The surface this nanobody covers on 6-carboxy-5,6,7,8-tetrahydropterin synthase from Bacteroidota is built from short stretches of strand and the loops beside them. It is rich in histidine and mixes small nonpolar side chains with polar and acidic ones.

Target sequence: MIQITRRETFNAAHRLFNPKWSEEKNYEVFGPCSKVHGHNWELFVTVIGEVAEDTGFVVDLKALSRTMREEVISKVDHTYLNEDVAFLAGKLPTTENFAIAIWDILKPAIKQKHGVDLYKIKLTETANHYVEYFGH

Starting nanobody (VHH): QVQLVESGGALVQPGGSLRLSCAASGFTSSFVITRWYRQAPGKEREWVAGMMGDGTSISYEDSVKGRFTISRDDARNTVYLQMNSLKPEDTAVYYCNVLYDSSYWGQGTQVTVSS

Computed backbone of the complex, before any changes:
């Protein structure tokens, strides 16, 4: 079994904000993250599968890139995650919740379209902050 | 109060050009995201172009890439959409949207591309 990773990037804004709390309480709990701010995000998708005898590939990387763009990137790029992204509705858009939601979208799509298994999501919010999620 | 006012919508022939303006007032700091949307009759509003607050990251919907350009003038607090090589399918009401402390919308300006 071989793992292969594709990286895509996008830009999106969010805030960590409980609408039941005052602005002051939100700032006390979340600090500057309670204010609207944007990041240059990176999404790494790692799939696992066997090398096909006829092509020598685990997956067509251009096709994997299209799946990532159609299912996720096109819906989040240049958006406000708190309000503009249907698959995040009702969830605080932390990096963790965002990665879980992306996993839930990509796992069935990758299996259906490419016949390989999603192994890992890595979602980078900043150079110093990222999440890795293995589906469990 | 925060206001966004779009202008520049007109009737143009296919192949023509327009520049839309979005004048912003009532803001105390820079926008986090600036965007243009459009809504054709009987269709849902669709994203057209977006620009992150520092102006360094810009993205376009595929059907307008190479034809439309988003820009801004910070001194005038105004956002622009330059539309070139216009096609009948570009006919829509165009809306300015900014993200500041929340999301704000303008009233829209009508663009009609017809021979």
């Amino acid at each position: 079994m071989i793992q292969i990773t594709r990286r895509e990037t996008f830009n999106a804004a969010h805030r960590l904000f409980n609408p039941k709390w005052s602005e002051e309480k939100n700032y006390e709990v979340f600090g500057p993250c309670s204010k609207v701010h944007g990041h240059n995000w990176e999404l790494f998708v790692t799939v696992i599968g066997e090398v096909a005898e006829d092509t020598g590939f685990v997956v067509d990387l251009k096709a994997l890139s299209r799946t990532m763009r159609e299912e996720v990137i096109s819906k989040v790029d240049h958006t406000y995650l708190n309000e503009d992204v249907a698959f995040l509705a009702g969830k605080l858009p932390t990096t963790e919740n965002f990665a879980i939601a992306i996993w839930d979208i990509l796992k069935p799509a990758i299996k259906q379209k490419h016949g390989v298994d999603l192994y890992k999501i890595k979602l980078t919010e900043t150079a110093n902050h990222y999440v890795e999620y293995f589906g469990h | 109060q925060v206001q966004l006012v779009e202008s520049g919508g007109a009737l143009v022939q296919p192949g023509g050009s327009l520049r839309l303006s979005c004048a912003a007032s009532g803001f105390t700091s820079s926008f986090v995201i600036t965007r243009w949307y459009r809504q054709a009759p009987g269709k849902e509003r669709e994203w057209v172009a977006g620009m992150m607050g520092d102006g360094t990251s810009i993205s376009y919907e595929d059907s307008v890439k190479g034809r439309f350009t988003i820009s801004r003038d910070d001194a005038r607090n105004t956002v622009y959409l330059q539309m070139n090589s216009l096609k009948p399918e570009d006919t829509a009401v165009y809306y300015c949207n900014v993200l500041y402390d929340s999301s704000y919308w303008g009233q829209g300006t009508q663009v009609t591309v017809s021979s």

Residues are numbered sequentially along each chain, not by an antibody scheme. The target's strands contribute Asn11 to Ala13 and His37 to Asn40, while its loops contribute Arg15, Val36, Asp77 to Tyr80, Glu83 and Asp84. All structures and outcomes here are computed predictions, untested by experiment. Each round makes one or more substitutions in the parent sequence, meaning the best nanobody so far, and only a variant that improves on it takes its place.

Round 1. Relative to the parent sequence, would Ser57Asp with Ile58Val be expected to raise or lower binding?

Prediction: Lower it sharply, most likely. In CDR2, Ser57 hydrogen bonds to target Asn11 and His78, and its backbone also bonds to that histidine, which Ile58 only grazes. The variant has no reliable placement on the target. A charged aspartate may fit these bonds poorly, though the effects of the two substitutions cannot be separated.

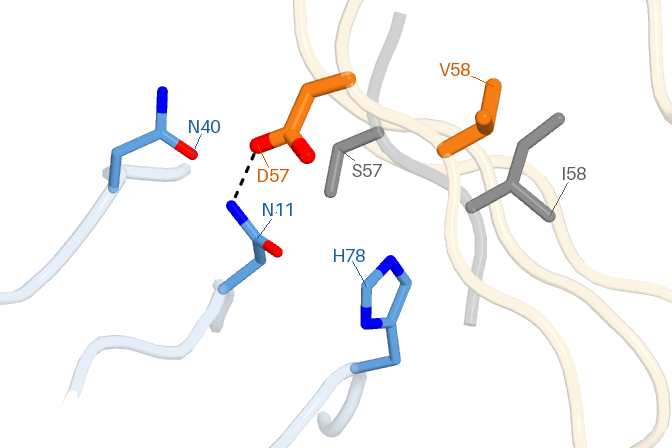
Ser57Asp and Ile58Val near target Asn11, Asn40 and His78, with old side chains gray, new ones orange and target residues blue. Dashes in these pictures mark polar contacts in a single prediction; some don't hold up in repeat predictions, and the text doesn't count them.

Round 2. If the Gly50Ser variant were made, would it lose grip on the target?

Prediction: Yes, its grip would loosen greatly. Gly50 in CDR2 lies just within reach of target His78, and with serine there the model finds no convincing complex. Glycine has no side chain, so even a small addition may crowd the histidine or neighboring nanobody residues.

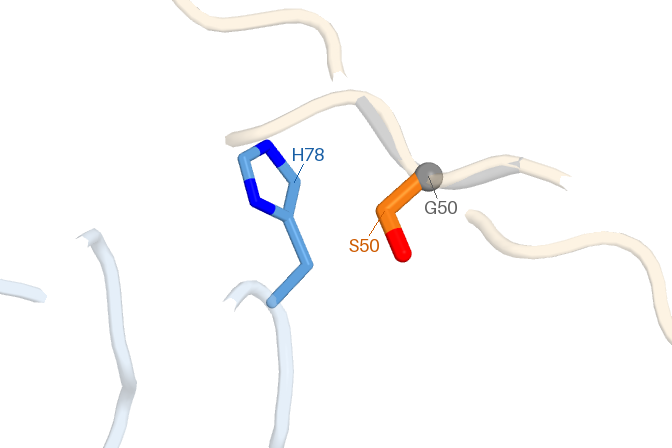
Gly50Ser beside target His78, with the variant laid onto the parent's pose.

Round 3. Will the target be bound less tightly after Ser59Ile, Leu99Met and Ser103Arg?

Prediction: Yes, far less tightly. Ser59 in CDR2 hydrogen bonds to target Asp77 and rests against target His78. In CDR3, Leu99 lies against target Val36 and Tyr80, while Ser103 brushes target Glu83. The variant's position is too uncertain to assign new contacts. Trading branched leucine for flexible methionine could loosen a nonpolar patch, but any of the three substitutions may be responsible.

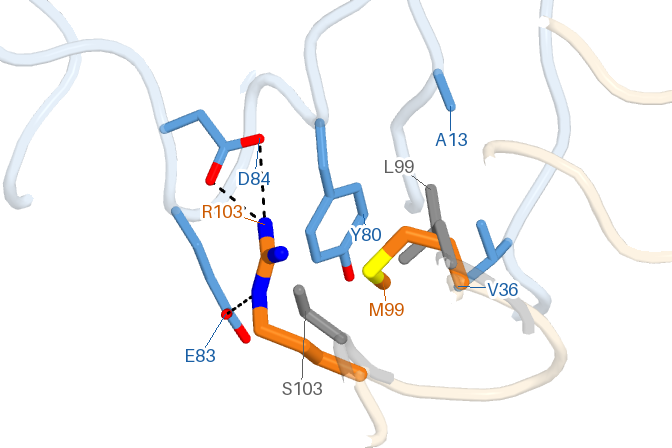
Leu99Met and Ser103Arg with target Ala13, Val36, Tyr80, Glu83 and Asp84.

Round 4. With Tyr100Ile and Asp101Arg, would the nanobody hold the target more firmly?

Prediction: No, much less firmly. Both original CDR3 residues only skim target Val36, yet the variant has no dependable docking position. Such light contacts do not explain the loss, although reversing the charge at position 101 might disturb the loop.

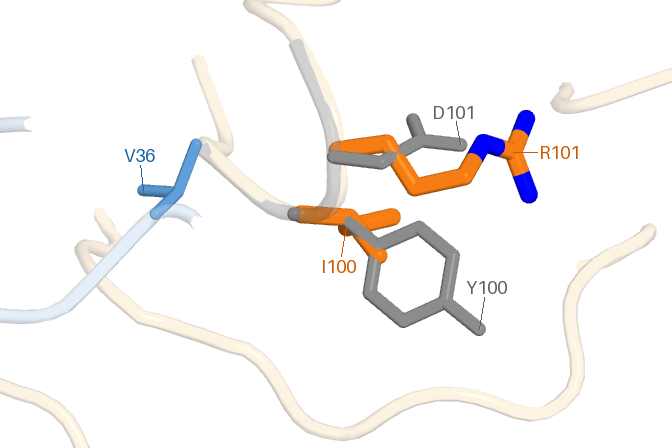
Tyr100Ile and Asp101Arg near target Val36.

Round 5. Would Ser59Gly together with Asp101Tyr be expected to raise or lower binding?

Prediction: Lower it, most likely by a wide margin. Glycine removes the Ser59 side chain from beside target Asp77 and His78, while tyrosine puts a large ring where Asp101 just reaches target Val36. No clear binding arrangement emerges. Added flexibility in CDR2, added bulk in CDR3 or both could be at fault.

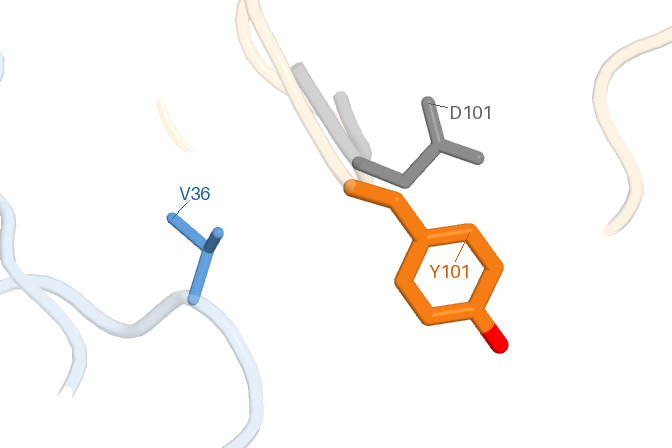
Asp101Tyr near target Val36.

Round 6. Would a variant carrying only Ser57Arg lose grip on the target?

Prediction: Yes, its grip would be far looser. The parent's hydrogen bonds to target Asn11 and His78 give way to a complex the model cannot resolve. Arginine is probably too long to bond where serine does. Together with round 1, this suggests that position 57 suits a small, neutral, polar side chain.

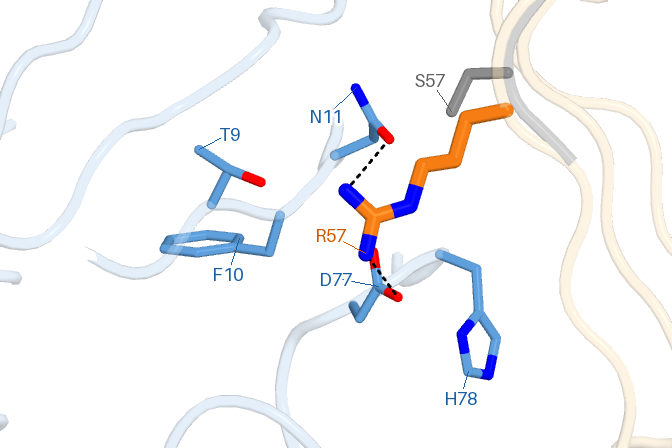
Ser57Arg with target Thr9, Phe10, Asn11, Asp77 and His78.

Round 7. After Thr34Ser and Tyr100Ile, will the target be bound less tightly?

Prediction: No, more tightly, and both substitutions enter the parent sequence. Position 34 in CDR1 makes no lasting target contact as either residue, and Ile100 grazes target Val36 just as tyrosine does. The contacts leave the gain unexplained, and neither substitution can take sole credit. Tyr100Ile also appears in round 4, so either Asp101Arg probably does the harm there or isoleucine needs Ser34 alongside it.

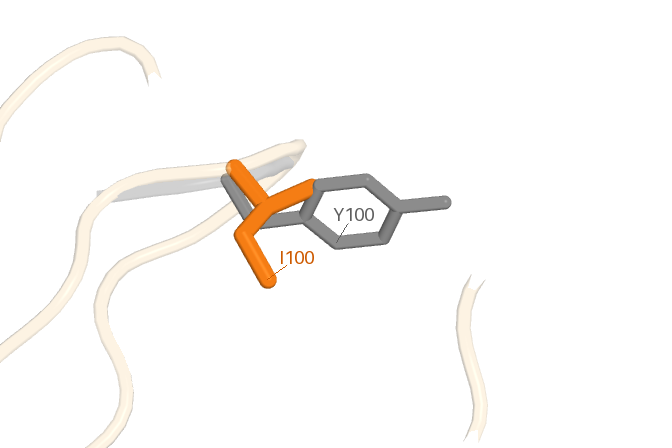
Tyr100Ile, with no target residue close enough to be drawn.

Round 8. Given Val32Ile, Ile33Leu and Leu99Ala, would the nanobody hold on more firmly?

Prediction: No, far less firmly. In CDR1, Val32 leans on target Val36 and His37, and Ile33 on target Ala13 and Thr79. Leu99 meets target Val36 and Tyr80. With all three altered, the nanobody cannot be placed with confidence. Alanine may be too short to fill the space of Leu99, but this round does not isolate that effect.

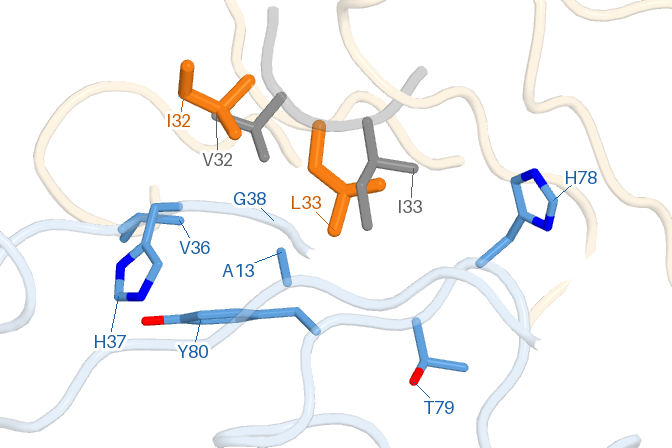
Val32Ile and Ile33Leu among target residues including Ala13, Val36, His37 and Thr79.

Round 9. Compared with the parent sequence, should Gly50Asn raise or lower binding?

Prediction: Lower it steeply, most likely. Glycine's faint contact with target His78 again gives way to an ill-defined complex. Since serine and asparagine each fail alone, the likely requirement is free space, or a backbone shape that glycine adopts most easily.

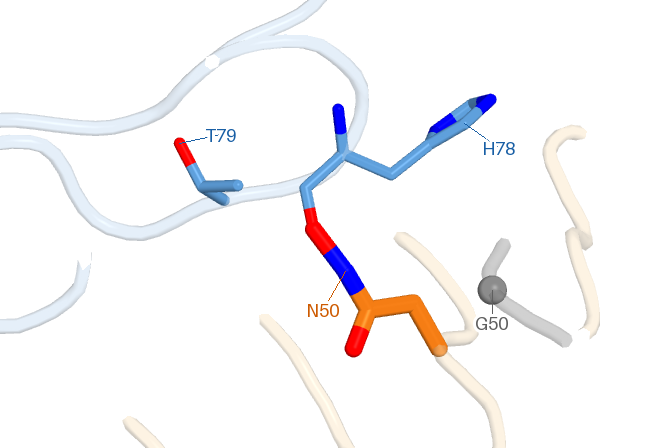
Gly50Asn beside target His78 and Thr79.

Round 10. If Ile33Leu were made on its own, would the nanobody lose grip?

Prediction: No, its grip would tighten, and Leu33 joins the parent sequence. Isoleucine contacts target Ala13 and Thr79, whereas leucine contacts target His78 and Thr79. The two are the same size, but leucine branches farther from the backbone, which may help it meet the histidine ring. The loss in round 8 therefore probably involves Val32Ile, Leu99Ala or both.

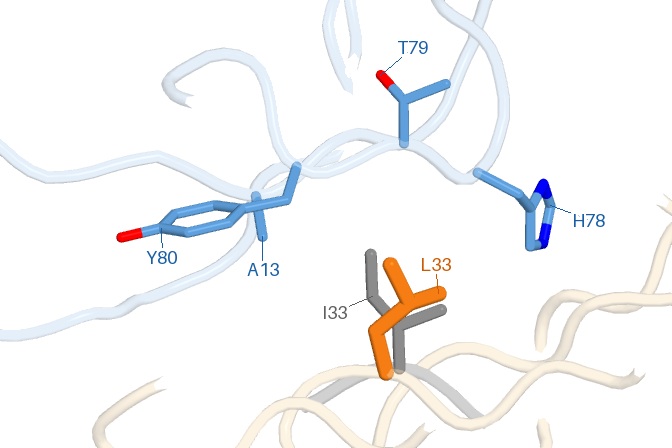
Ile33Leu with target Ala13, His78, Thr79 and Tyr80.

Round 11. Will Leu33Val and Ser103Leu leave the target less tightly bound?

Prediction: Yes, much less tightly. Leu33 sits against target His78 and Thr79, and Ser103 lies at the fringe near target Glu83. The variant yields no trustworthy contacts. Valine may fall short of the histidine, and a greasy leucine may be a poor neighbor for glutamate, but neither is tested alone.

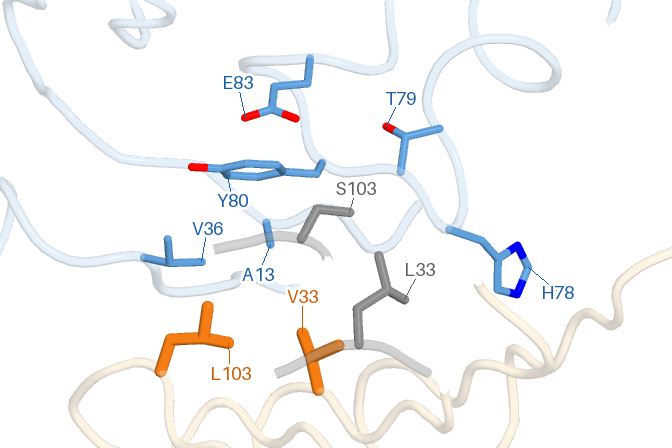
Leu33Val and Ser103Leu among target residues including His78, Thr79 and Glu83.

Round 12. Would Arg35Tyr with Asp101Arg give a firmer hold on the target?

Prediction: No, a far weaker one. Arg35 in CDR1 forms a salt bridge with target Asp84, while Asp101 lightly touches target Arg15 and Val36. The variant's docking is uncertain. Neutral tyrosine cannot replace the charge pair, and Arg101 could repel target Arg15, so both are plausible causes.

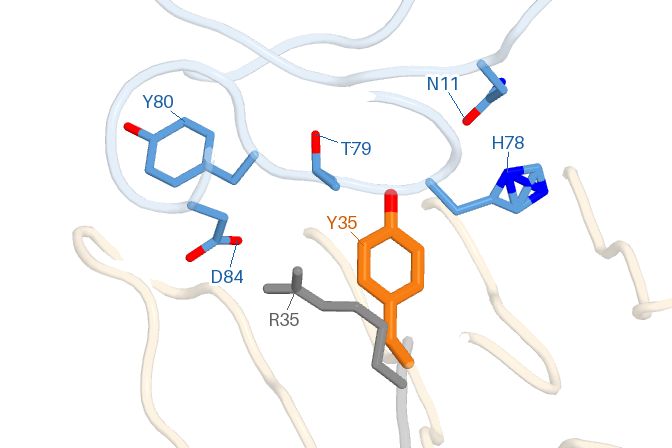
Arg35Tyr with target Asn11, His78, Thr79, Tyr80 and Asp84.

Round 13. Are Gly50Gln, Ile58Phe and Asp101Tyr together expected to raise or lower binding?

Prediction: Lower it greatly, most likely. Gly50 and Ile58 sit at the edge of target His78, and Asp101 at the edge of target Arg15 and Val36. All three grow larger, and no well-defined complex results. The single substitutions at position 50 make glutamine a suspect without clearing the others.

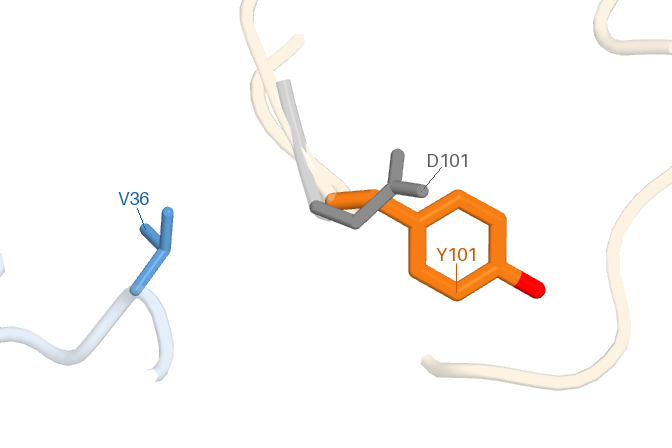
Asp101Tyr near target Val36, with the variant laid onto the parent's pose.

Round 14. If Met52Phe, Ile58Thr and Ser59Leu were combined, would the nanobody lose grip?

Prediction: No, its grip would tighten, and all three CDR2 substitutions pass into the parent sequence. Met52 contacts target Asn11, Ala12 and His78. Phe52 keeps these and extends to target Ala13, Gly38 and His39. Ser59, which in this parent only rests against target His78, becomes a leucine that also meets target Asp77. Position 58 stays marginal, and nanobody Val32 loses its contact with target His37. A flat ring plausibly suits the strands, where alanine and glycine leave room for a close approach, but the gain belongs to the three substitutions together.

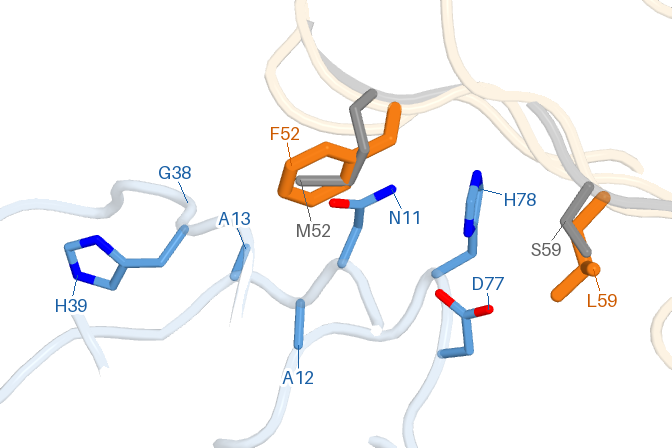
Met52Phe and Ser59Leu with target Asn11, Ala12, Ala13, Gly38, His39, Asp77 and His78.

Round 15. Will the target be held less tightly after Gly50Gln, Leu59His and Ser103Arg?

Prediction: Yes, far less tightly. Glutamine adds bulk near target His78, a polar ring replaces the leucine lying against target Asp77 and His78, and arginine replaces the serine near target Glu83. The model settles on no credible arrangement, so there is no evidence of a new salt bridge. Losing Gly50 is again a likely contributor.

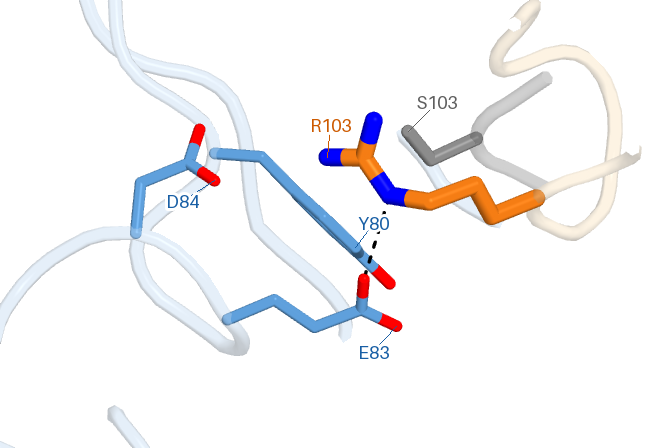
Ser103Arg with target Tyr80, Glu83 and Asp84.

Round 16. With Phe52Glu, would the nanobody hold the target more firmly?

Prediction: No, much less firmly. Glu52 touches and hydrogen bonds to target Asn11, but gives up the ring's contacts with target Ala12, Ala13, Gly38, His39 and His78. The new bond apparently cannot repay that lost coverage, and partly burying a charge may add to the cost.

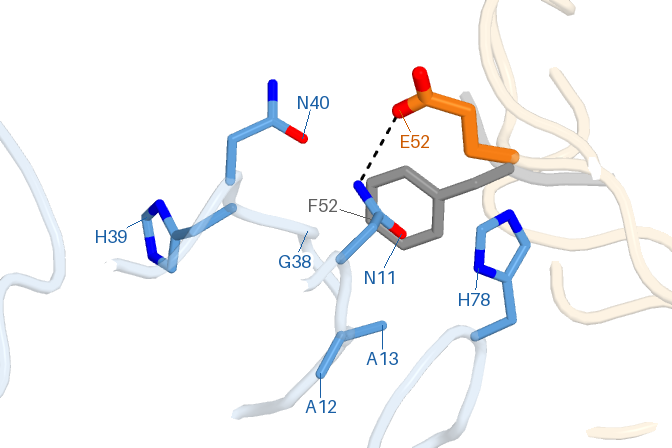
Phe52Glu with target Asn11, Ala12, Ala13, Gly38, His39, Asn40 and His78.

The best design overall comes from round 14. It carries Ile33Leu, Thr34Ser, Met52Phe, Ile58Thr, Ser59Leu and Tyr100Ile, has a confidently modelled interface, and is predicted to bind far better than the starting nanobody.

Final sequence: QVQLVESGGALVQPGGSLRLSCAASGFTSSFVLSRWYRQAPGKEREWVAGMFGDGTSTLYEDSVKGRFTISRDDARNTVYLQMNSLKPEDTAVYYCNVLIDSSYWGQGTQVTVSS

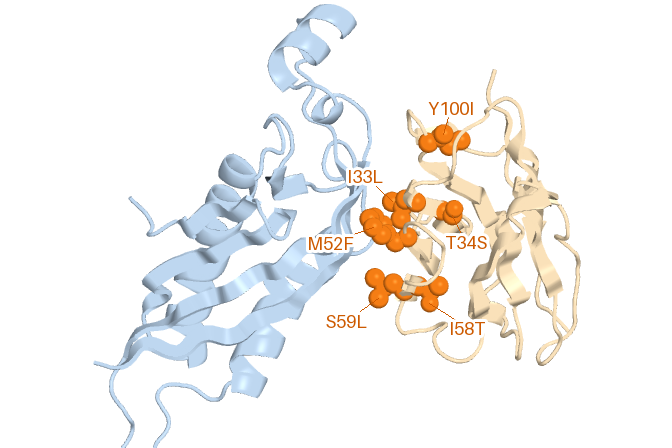
The whole final complex, with the target pale blue, the nanobody pale orange and side chains that differ from the start as orange spheres.

The predictions favor a binder that surrounds target His78 with well-fitted nonpolar side chains and short-range hydrogen bonds. Leucine at 33 spans target His78 and Thr79, leucine at 59 spans target Asp77 and His78, and an aromatic ring at 52 reaches from that histidine across the strands. A small serine at 57 supplies the bonds to target Asn11 and His78. Beyond this core, the favored design keeps a positive Arg35 paired with target Asp84 and a nonpolar Leu99 against target Val36 and Tyr80, although neither position is varied alone. Ser34, Thr58 and Ile100 arrive in improved variants but have no clear role in contact.

The clearest things to avoid, according to the predictions, are a side chain at position 50, a long or charged residue at 57, and an acid in place of the ring at 52. Every variant that replaces Asp101 or Ser103 also fares badly, always alongside other substitutions, so keeping those two is the cautious choice.